The target is an HTH cro/C1-type domain-containing protein from Eubacteriales, possibly just one domain of it. The site is a largely helical surface with a hydrophobic center, bordered by charged residues and loops.

Target sequence: MPKEQIVCRRLKGLMAENDITVQNLSKKMGISEELLEQKINGGCDWLFVETMFIVKEFGFSEVKEVFPELY

Starting antibody Fv: VH: EVKLQESGPGLVAPSQSLSITCTVSGFSGIPSVDNWVRQPPGKGLEWLGMISSYGAEYYNSALKSRLSISKDNSKSQVFLKMNSLQTDDTARYYCARYESDPENHLGSYWGQGTSVTVSS VL: DIELTQSPASLAVSLGQRATISCRASKSLKGGYSKSIFWYQQKPGQPPKLLIYLISKRESGVPDRFWGSGSGTDFTLNIHPVEEEDAATYYCQHFYDFRSTFGAGTKLEIK

Modelled complex:
């Protein structure tokens, strides 16, 4: 069974466009920078409360606006 | 430890509105979401909707036209309002919080529920 | 919206045996949201208790004899060995596009 690693490219782009660093976002989420980087790069699963928070943080209301790769 | 307590009217007449308050103590910050779930006597669980710590609201599509979820962060309260009640809205109503922690765990906390009977 | 069909509606299992409870989604839960299947235990007079999230991850304090698995449309909760205290109703739940549905529940009885 192949390991599936889903890189959150849309989120990375939104972070870059808004000058939001992994340090900034991880602090708001209450997790380490290392854990957040793992989630963004597909090394660790997202918790639904986390995706909900991030979608709202960037001013959206639906998952696929920030996380289309999860579809 | 997060604790939730529902408070509601007990008895409501048909066609009236239901208002339930969930009071949350033992505050956790972020990310978190508060859910409303109901259970008719002897039946299964039905998800009603949820509201995030930042105020994003999501609803059961079949009930959305009758539901409103809101919160007052200054009072640590979450509110459920449901309009146009009928007898089949009789149920125990729960609030539940989900939150992440630094160890990448999902915490799940439920109130004991409040019983609501819709009867003339 | 996604419907969850649980089966069986009830089952009776002898102490020490395996109970297997099925939850089928009306739509394939691909990618990240196949990880949003939750399992709950509910005993009479109590609120539901979360057992499993992310399909297979146990909540704190949940014994190893509970485990979840599945992908796509088909998910299971397994209990082995079954103990007296496991008599309860079990529910699956999903979160998909920030919406949620519960399965109808499965009542487990000890023979």

All structures and binding effects here are computed predictions, not measurements. Numbering is sequential along each chain rather than by an antibody scheme. Binder residues are marked heavy or light, and unmarked ones are the target's.

Initially, heavy Y98, heavy L106, light F38 and light F95 gather around target F48, while heavy CDR1 covers V49 and F53. Each trial modifies the best design so far, called the reference.

Trial 1, light G31K + light Y33M, ranks about the same as the start. The lysine rests against I6, which glycine only grazed, and the methionine contacts Y71 where tyrosine contacted L70. Neither swap is kept.

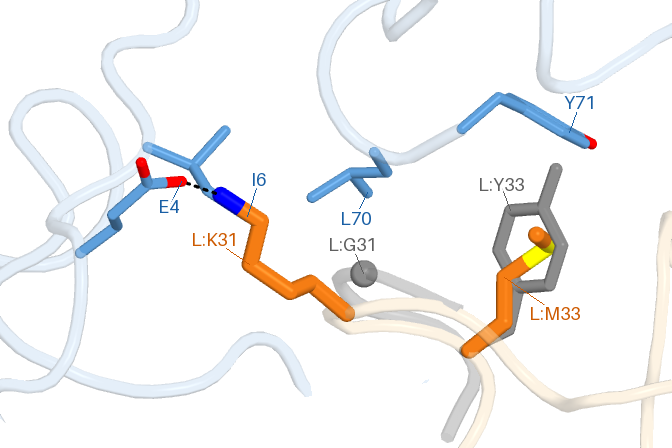
Light G31K + light Y33M near target E4, I6, L70 and Y71, with old side chains gray, new ones orange and target residues blue. These views use one predicted model apiece and draw its polar contacts as dashes; the description keeps to bonds found in a majority of the models.

Trial 2, heavy S52T + heavy S53Y, gives a predicted gain and becomes the reference. The new side chains only brush K56 and F53, respectively. Nearby, however, heavy Y54 gains a hydrogen bond to E57 and heavy Y58 gains one to K56, so the bulkier pair may help by repositioning heavy CDR2.

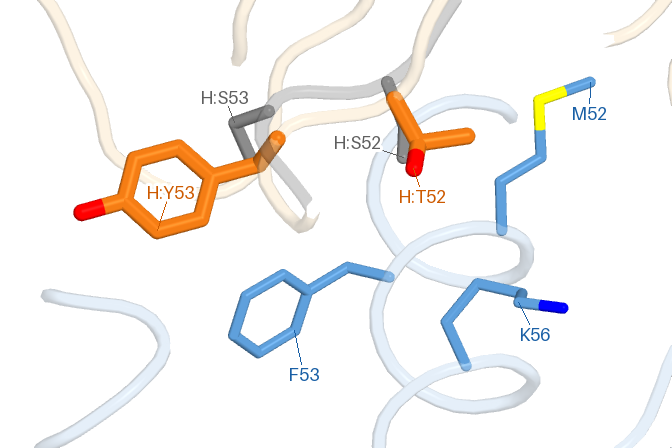
Heavy S52T + heavy S53Y beside target M52, F53 and K56.

Trial 3, heavy Y58N + heavy Y98W + heavy H105Y + light D97F, ranks far worse. The variant cannot be placed reliably, so its contacts are unknown. The swaps disturb a ring lying against F48 and side chains that hydrogen-bonded to K56, Y71 and the V63 backbone, but none can be blamed alone.

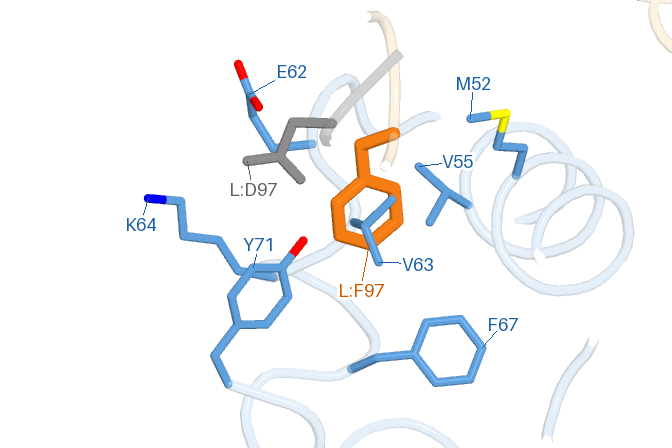
Light D97F, overlaid on the earlier pose, near target E62, V63 and Y71.

With trial 4, heavy I30V + heavy P31F + heavy Y53E + light F95N, predicted binding is much weaker. Heavy F31 keeps proline's partners, but heavy V30 shifts from F53 to M29 and G30, and the hydrogen bonds to K56 and E57 disappear. Light N95 still meets F48, though a small amide probably complements that ring less well than phenylalanine.

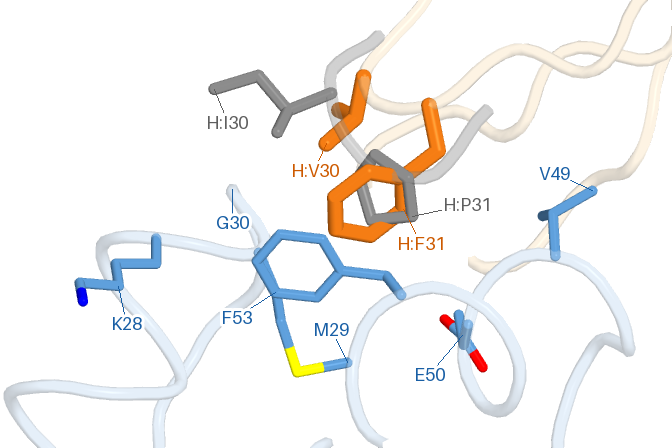
Heavy I30V + heavy P31F with target M29, G30, V49, E50 and F53.

Trial 5, heavy E99T + heavy N104D + light S36Q + light I55A, is computed to be favorable, and all four carry forward. Heavy D104 stays against L35 and turns a hydrogen bond with K39 into a salt bridge, despite the nearby negative E50. Light Q36 reaches further than serine, bonding to the W46 backbone and touching F48. These two look the likeliest contributors, since the others make little or no contact.

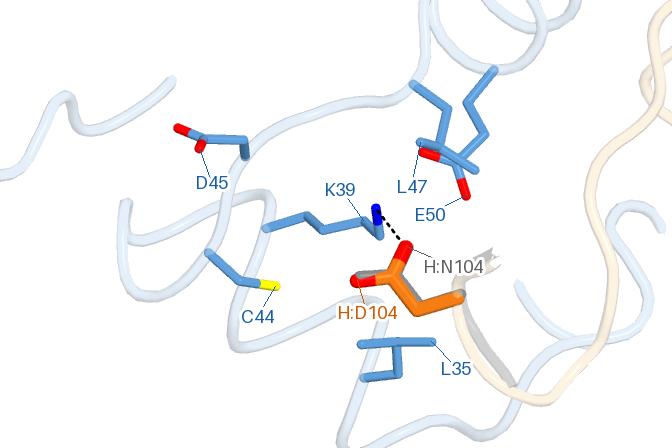
Heavy N104D among target L35, K39 and E50.

Trial 6, heavy S32M + heavy D104P + light L54I + light Y96G, brings a large predicted loss. Proline gives up L35 and the K39 salt bridge, and glycine gives up Y71. New hydrophobic contacts, from heavy M32 to M29, V49 and F53 and from light I54 to L47, apparently cannot compensate.

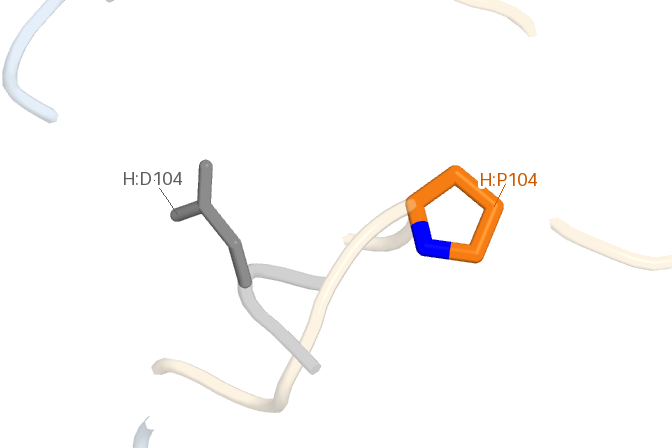
Heavy D104P, with the old binder overlaid on the new pose.

Trial 7, heavy I30T + heavy S32N + heavy D104N + light A55L, leaves the ranking essentially unchanged, and the reference stands. Threonine still contacts F53, while heavy N104 retains L35 and hydrogen-bonds to K39. This suggests that a short polar partner for K39 is enough, with or without a charge.

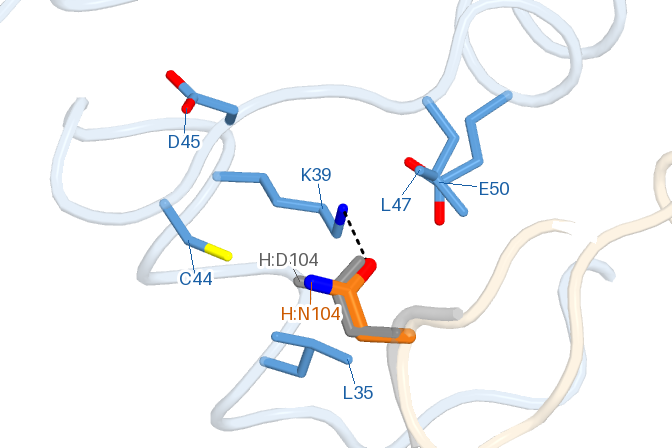
Heavy D104N near target L35, K39 and E50.

Trial 8, heavy I30L + heavy A56G + light G32V + light Y96S, ranks far worse. No dependable model of the complex emerges. In the reference, light G32 bonds backbone to backbone with L70, a geometry that branched valine might strain. The smaller heavy G56 and light S96 could also lose their packing on K56 and Y71.

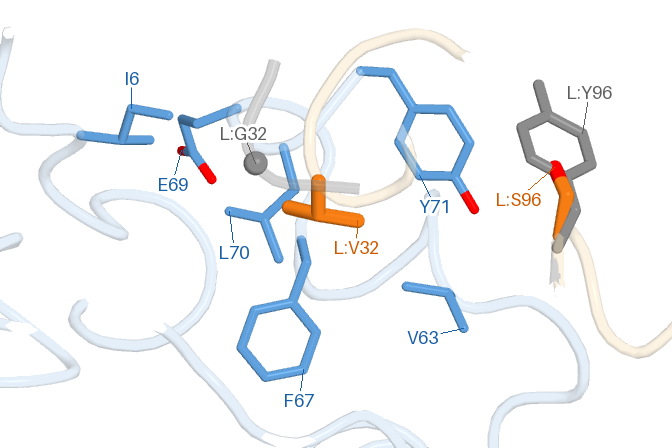
Light G32V + light Y96S, overlaid on the earlier pose, near target I6, L70 and Y71.

Trial 9 applies light G31K + light Y33M to the current reference, with no appreciable predicted change. Lysine adds packing against I6 and L70. Methionine keeps the backbone bond to L70 and reaches Y71, but loses tyrosine's hydrogen bond to T51 and its contact with V63. The effects may cancel, and the pair is not adopted.

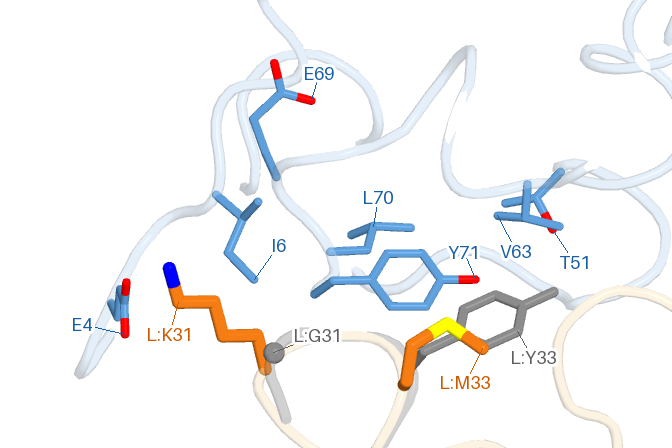
Light G31K + light Y33M with target I6, T51, V63, L70 and Y71.

In trial 10, heavy I30T + heavy A56T + heavy P102D + light Y33M, predicted binding is weaker. The heavy positions keep their partners, and methionine again drops T51. That loss was tolerated in trial 9, so the contacts offer no clear explanation.

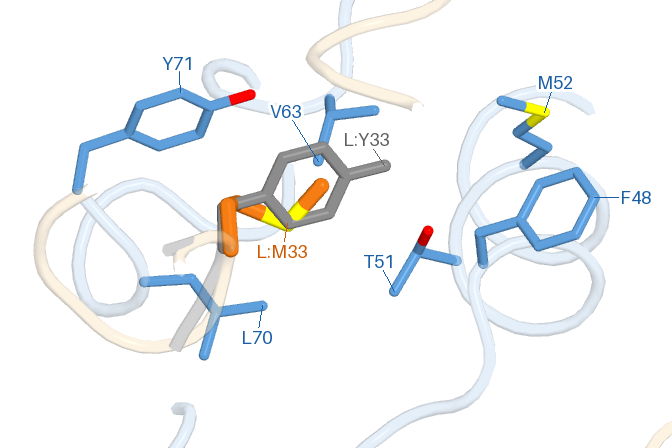
Light Y33M beside target T51, V63, L70 and Y71.

Trial 11, heavy P31A + heavy T52R + heavy Y54L + light L54K, is computed to be strongly unfavorable. Its binding geometry is too uncertain to read. Leucine cannot reproduce tyrosine's hydrogen bond to E57, arginine would put positive charge near K56, and alanine offers M29, V49 and F53 less surface than proline. Any of these might contribute.

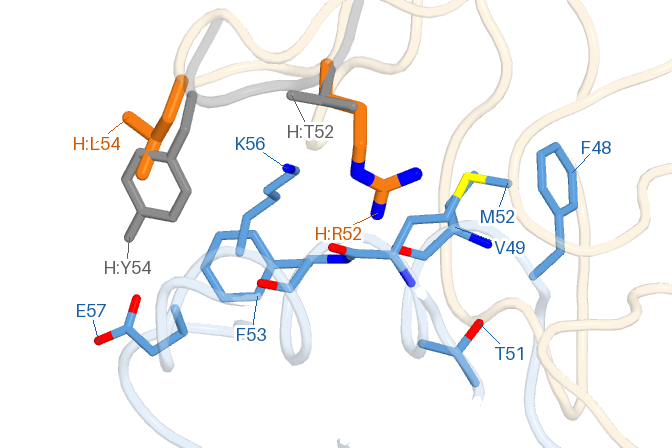
Heavy T52R + heavy Y54L, overlaid on the earlier pose, near target F53, K56 and E57.

Trial 12, heavy A56Q + heavy H105W + heavy L106M + light F98W, produces a large predicted loss. Heavy M106 touches L47 instead of F48 and V49. Light W98 holds M52 and V63 but loses V55, S61 and E62, and heavy Y58 no longer bonds to K56. Both replacements remain hydrophobic, which suggests that shape matters here too.

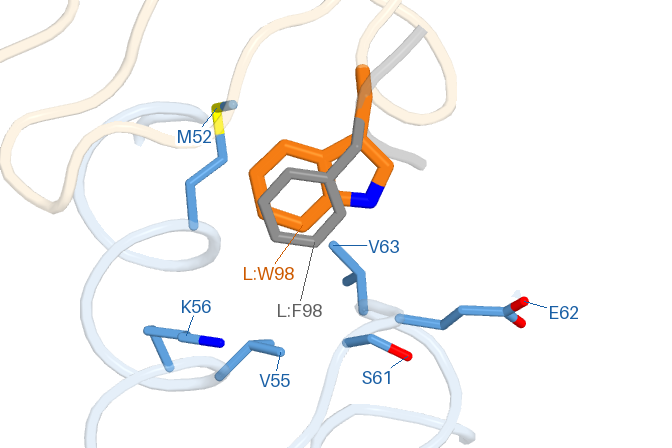
Light F98W among target M52, V55, S61, E62 and V63.

Trial 13, heavy S32Y + heavy Y54D + light G31K + light Y33M, ranks better and becomes the reference. Heavy D54 lies against K56, a plausible charge match, while heavy Y53 takes over the hydrogen bond to E57. Heavy Y32 makes no lasting contact. Light K31 meets E4 and I6, and light M33 meets L70 and Y71. The light pair alone was neutral in trial 9, so the gain probably needs one or both heavy swaps.

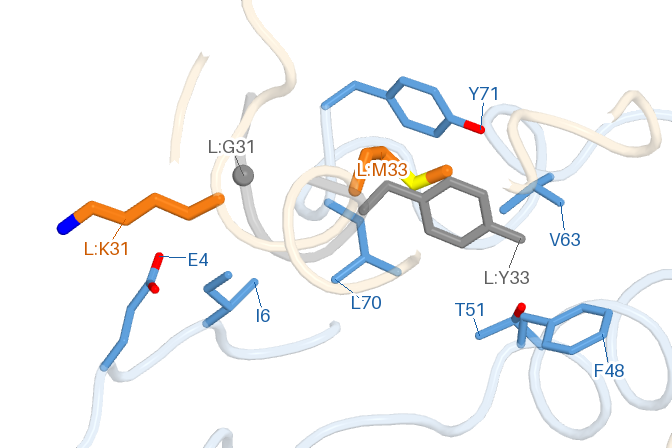
Light G31K + light Y33M near target E4, I6, T51, L70 and Y71.

Trial 14, heavy Y53S + heavy A56S, ranks about level with the reference and is not kept. Heavy S53 loses the ring's packing and its bond to E57, while heavy S56 gains a hydrogen bond to K56. One may offset the other, or the tyrosine may matter less than its contacts suggest.

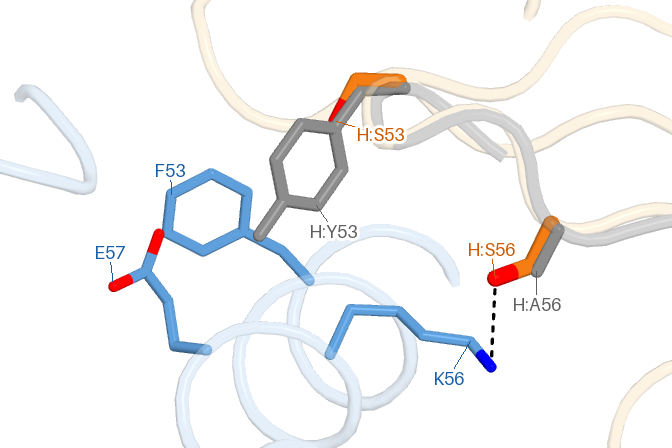
Heavy Y53S + heavy A56S beside target F53, K56 and E57.

Trial 15, heavy Y53D + heavy D104I, makes predicted binding much weaker. Isoleucine cannot pair with K39 and also loses L35. Heavy D53 sheds the same contacts that serine did in trial 14, which points toward heavy D104I, although an acid near E57 could carry its own cost.

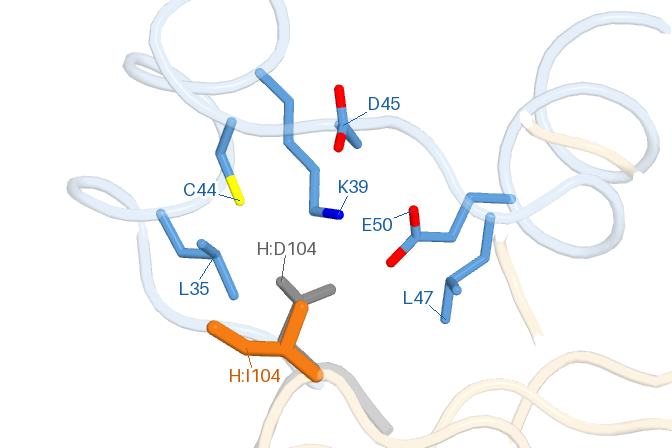
Heavy D104I with target L35, K39 and E50.

Trial 16, heavy D104E + heavy L106H + light K31G + light G32E, ranks far worse. Heavy E104 keeps the charge but loses L35 and K39, hinting that length matters. The more polar heavy H106 leaves F48 and V49. Light G31 gives up E4 and I6, and light E32 brings negative charge close to D45. Their separate costs are unknown.

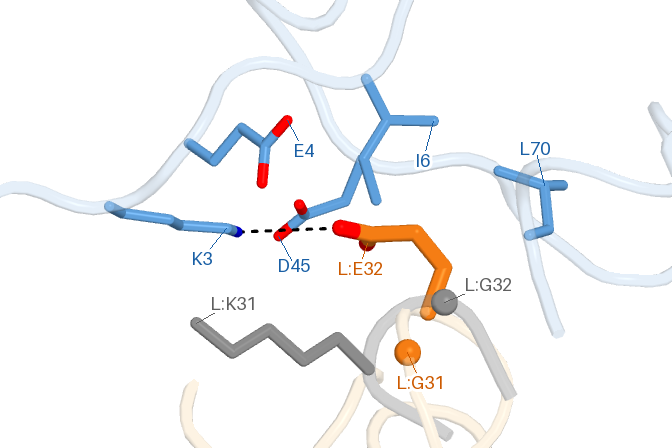
Light K31G + light G32E near target E4, I6, D45 and L70.

The best design overall comes from trial 13. It ranks far better than the start, and its interface is predicted with confidence. It carries heavy S32Y + S52T + S53Y + Y54D + E99T + N104D and light G31K + Y33M + S36Q + I55A.

Final sequence: VH: EVKLQESGPGLVAPSQSLSITCTVSGFSGIPYVDNWVRQPPGKGLEWLGMITYDGAEYYNSALKSRLSISKDNSKSQVFLKMNSLQTDDTARYYCARYTSDPEDHLGSYWGQGTSVTVSS VL: DIELTQSPASLAVSLGQRATISCRASKSLKKGMSKQIFWYQQKPGQPPKLLIYLASKRESGVPDRFWGSGSGTDFTLNIHPVEEEDAATYYCQHFYDFRSTFGAGTKLEIK

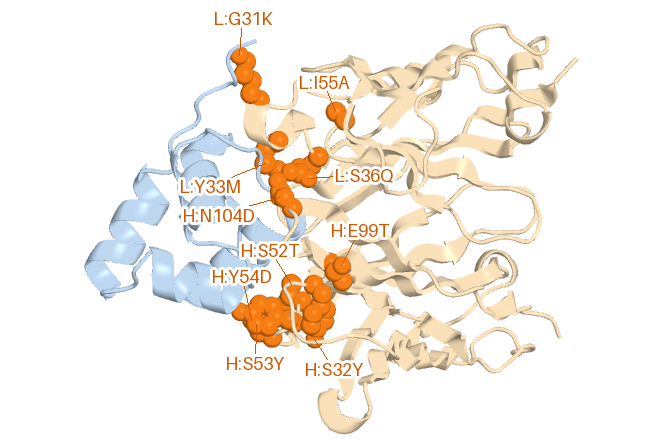
The whole final complex, with the target pale blue, the binder pale orange and side chains that differ from the start as orange spheres.

The predictions favor a closely fitted hydrophobic center, though grouped swaps make each positional preference an inference. That means aromatics at heavy 98, light 38 and light 95 around F48, leucine at heavy 106 against F48 and V49, proline at heavy 31 against M29 and F53, and phenylalanine at light 98 across M52, V55 and V63.

Around that center, they favor aspartate or asparagine at heavy 104 for K39, and hydrogen-bonding partners for K56 and E57 in heavy CDR2, including heavy Y58. On the light side, they favor glutamine at light 36 for the W46 backbone, glycine at light 32 near L70 and tyrosine at light 96 against Y71. They argue against proline, isoleucine or glutamate at heavy 104, and against reshaping the central side chains, even with replacements that look conservative.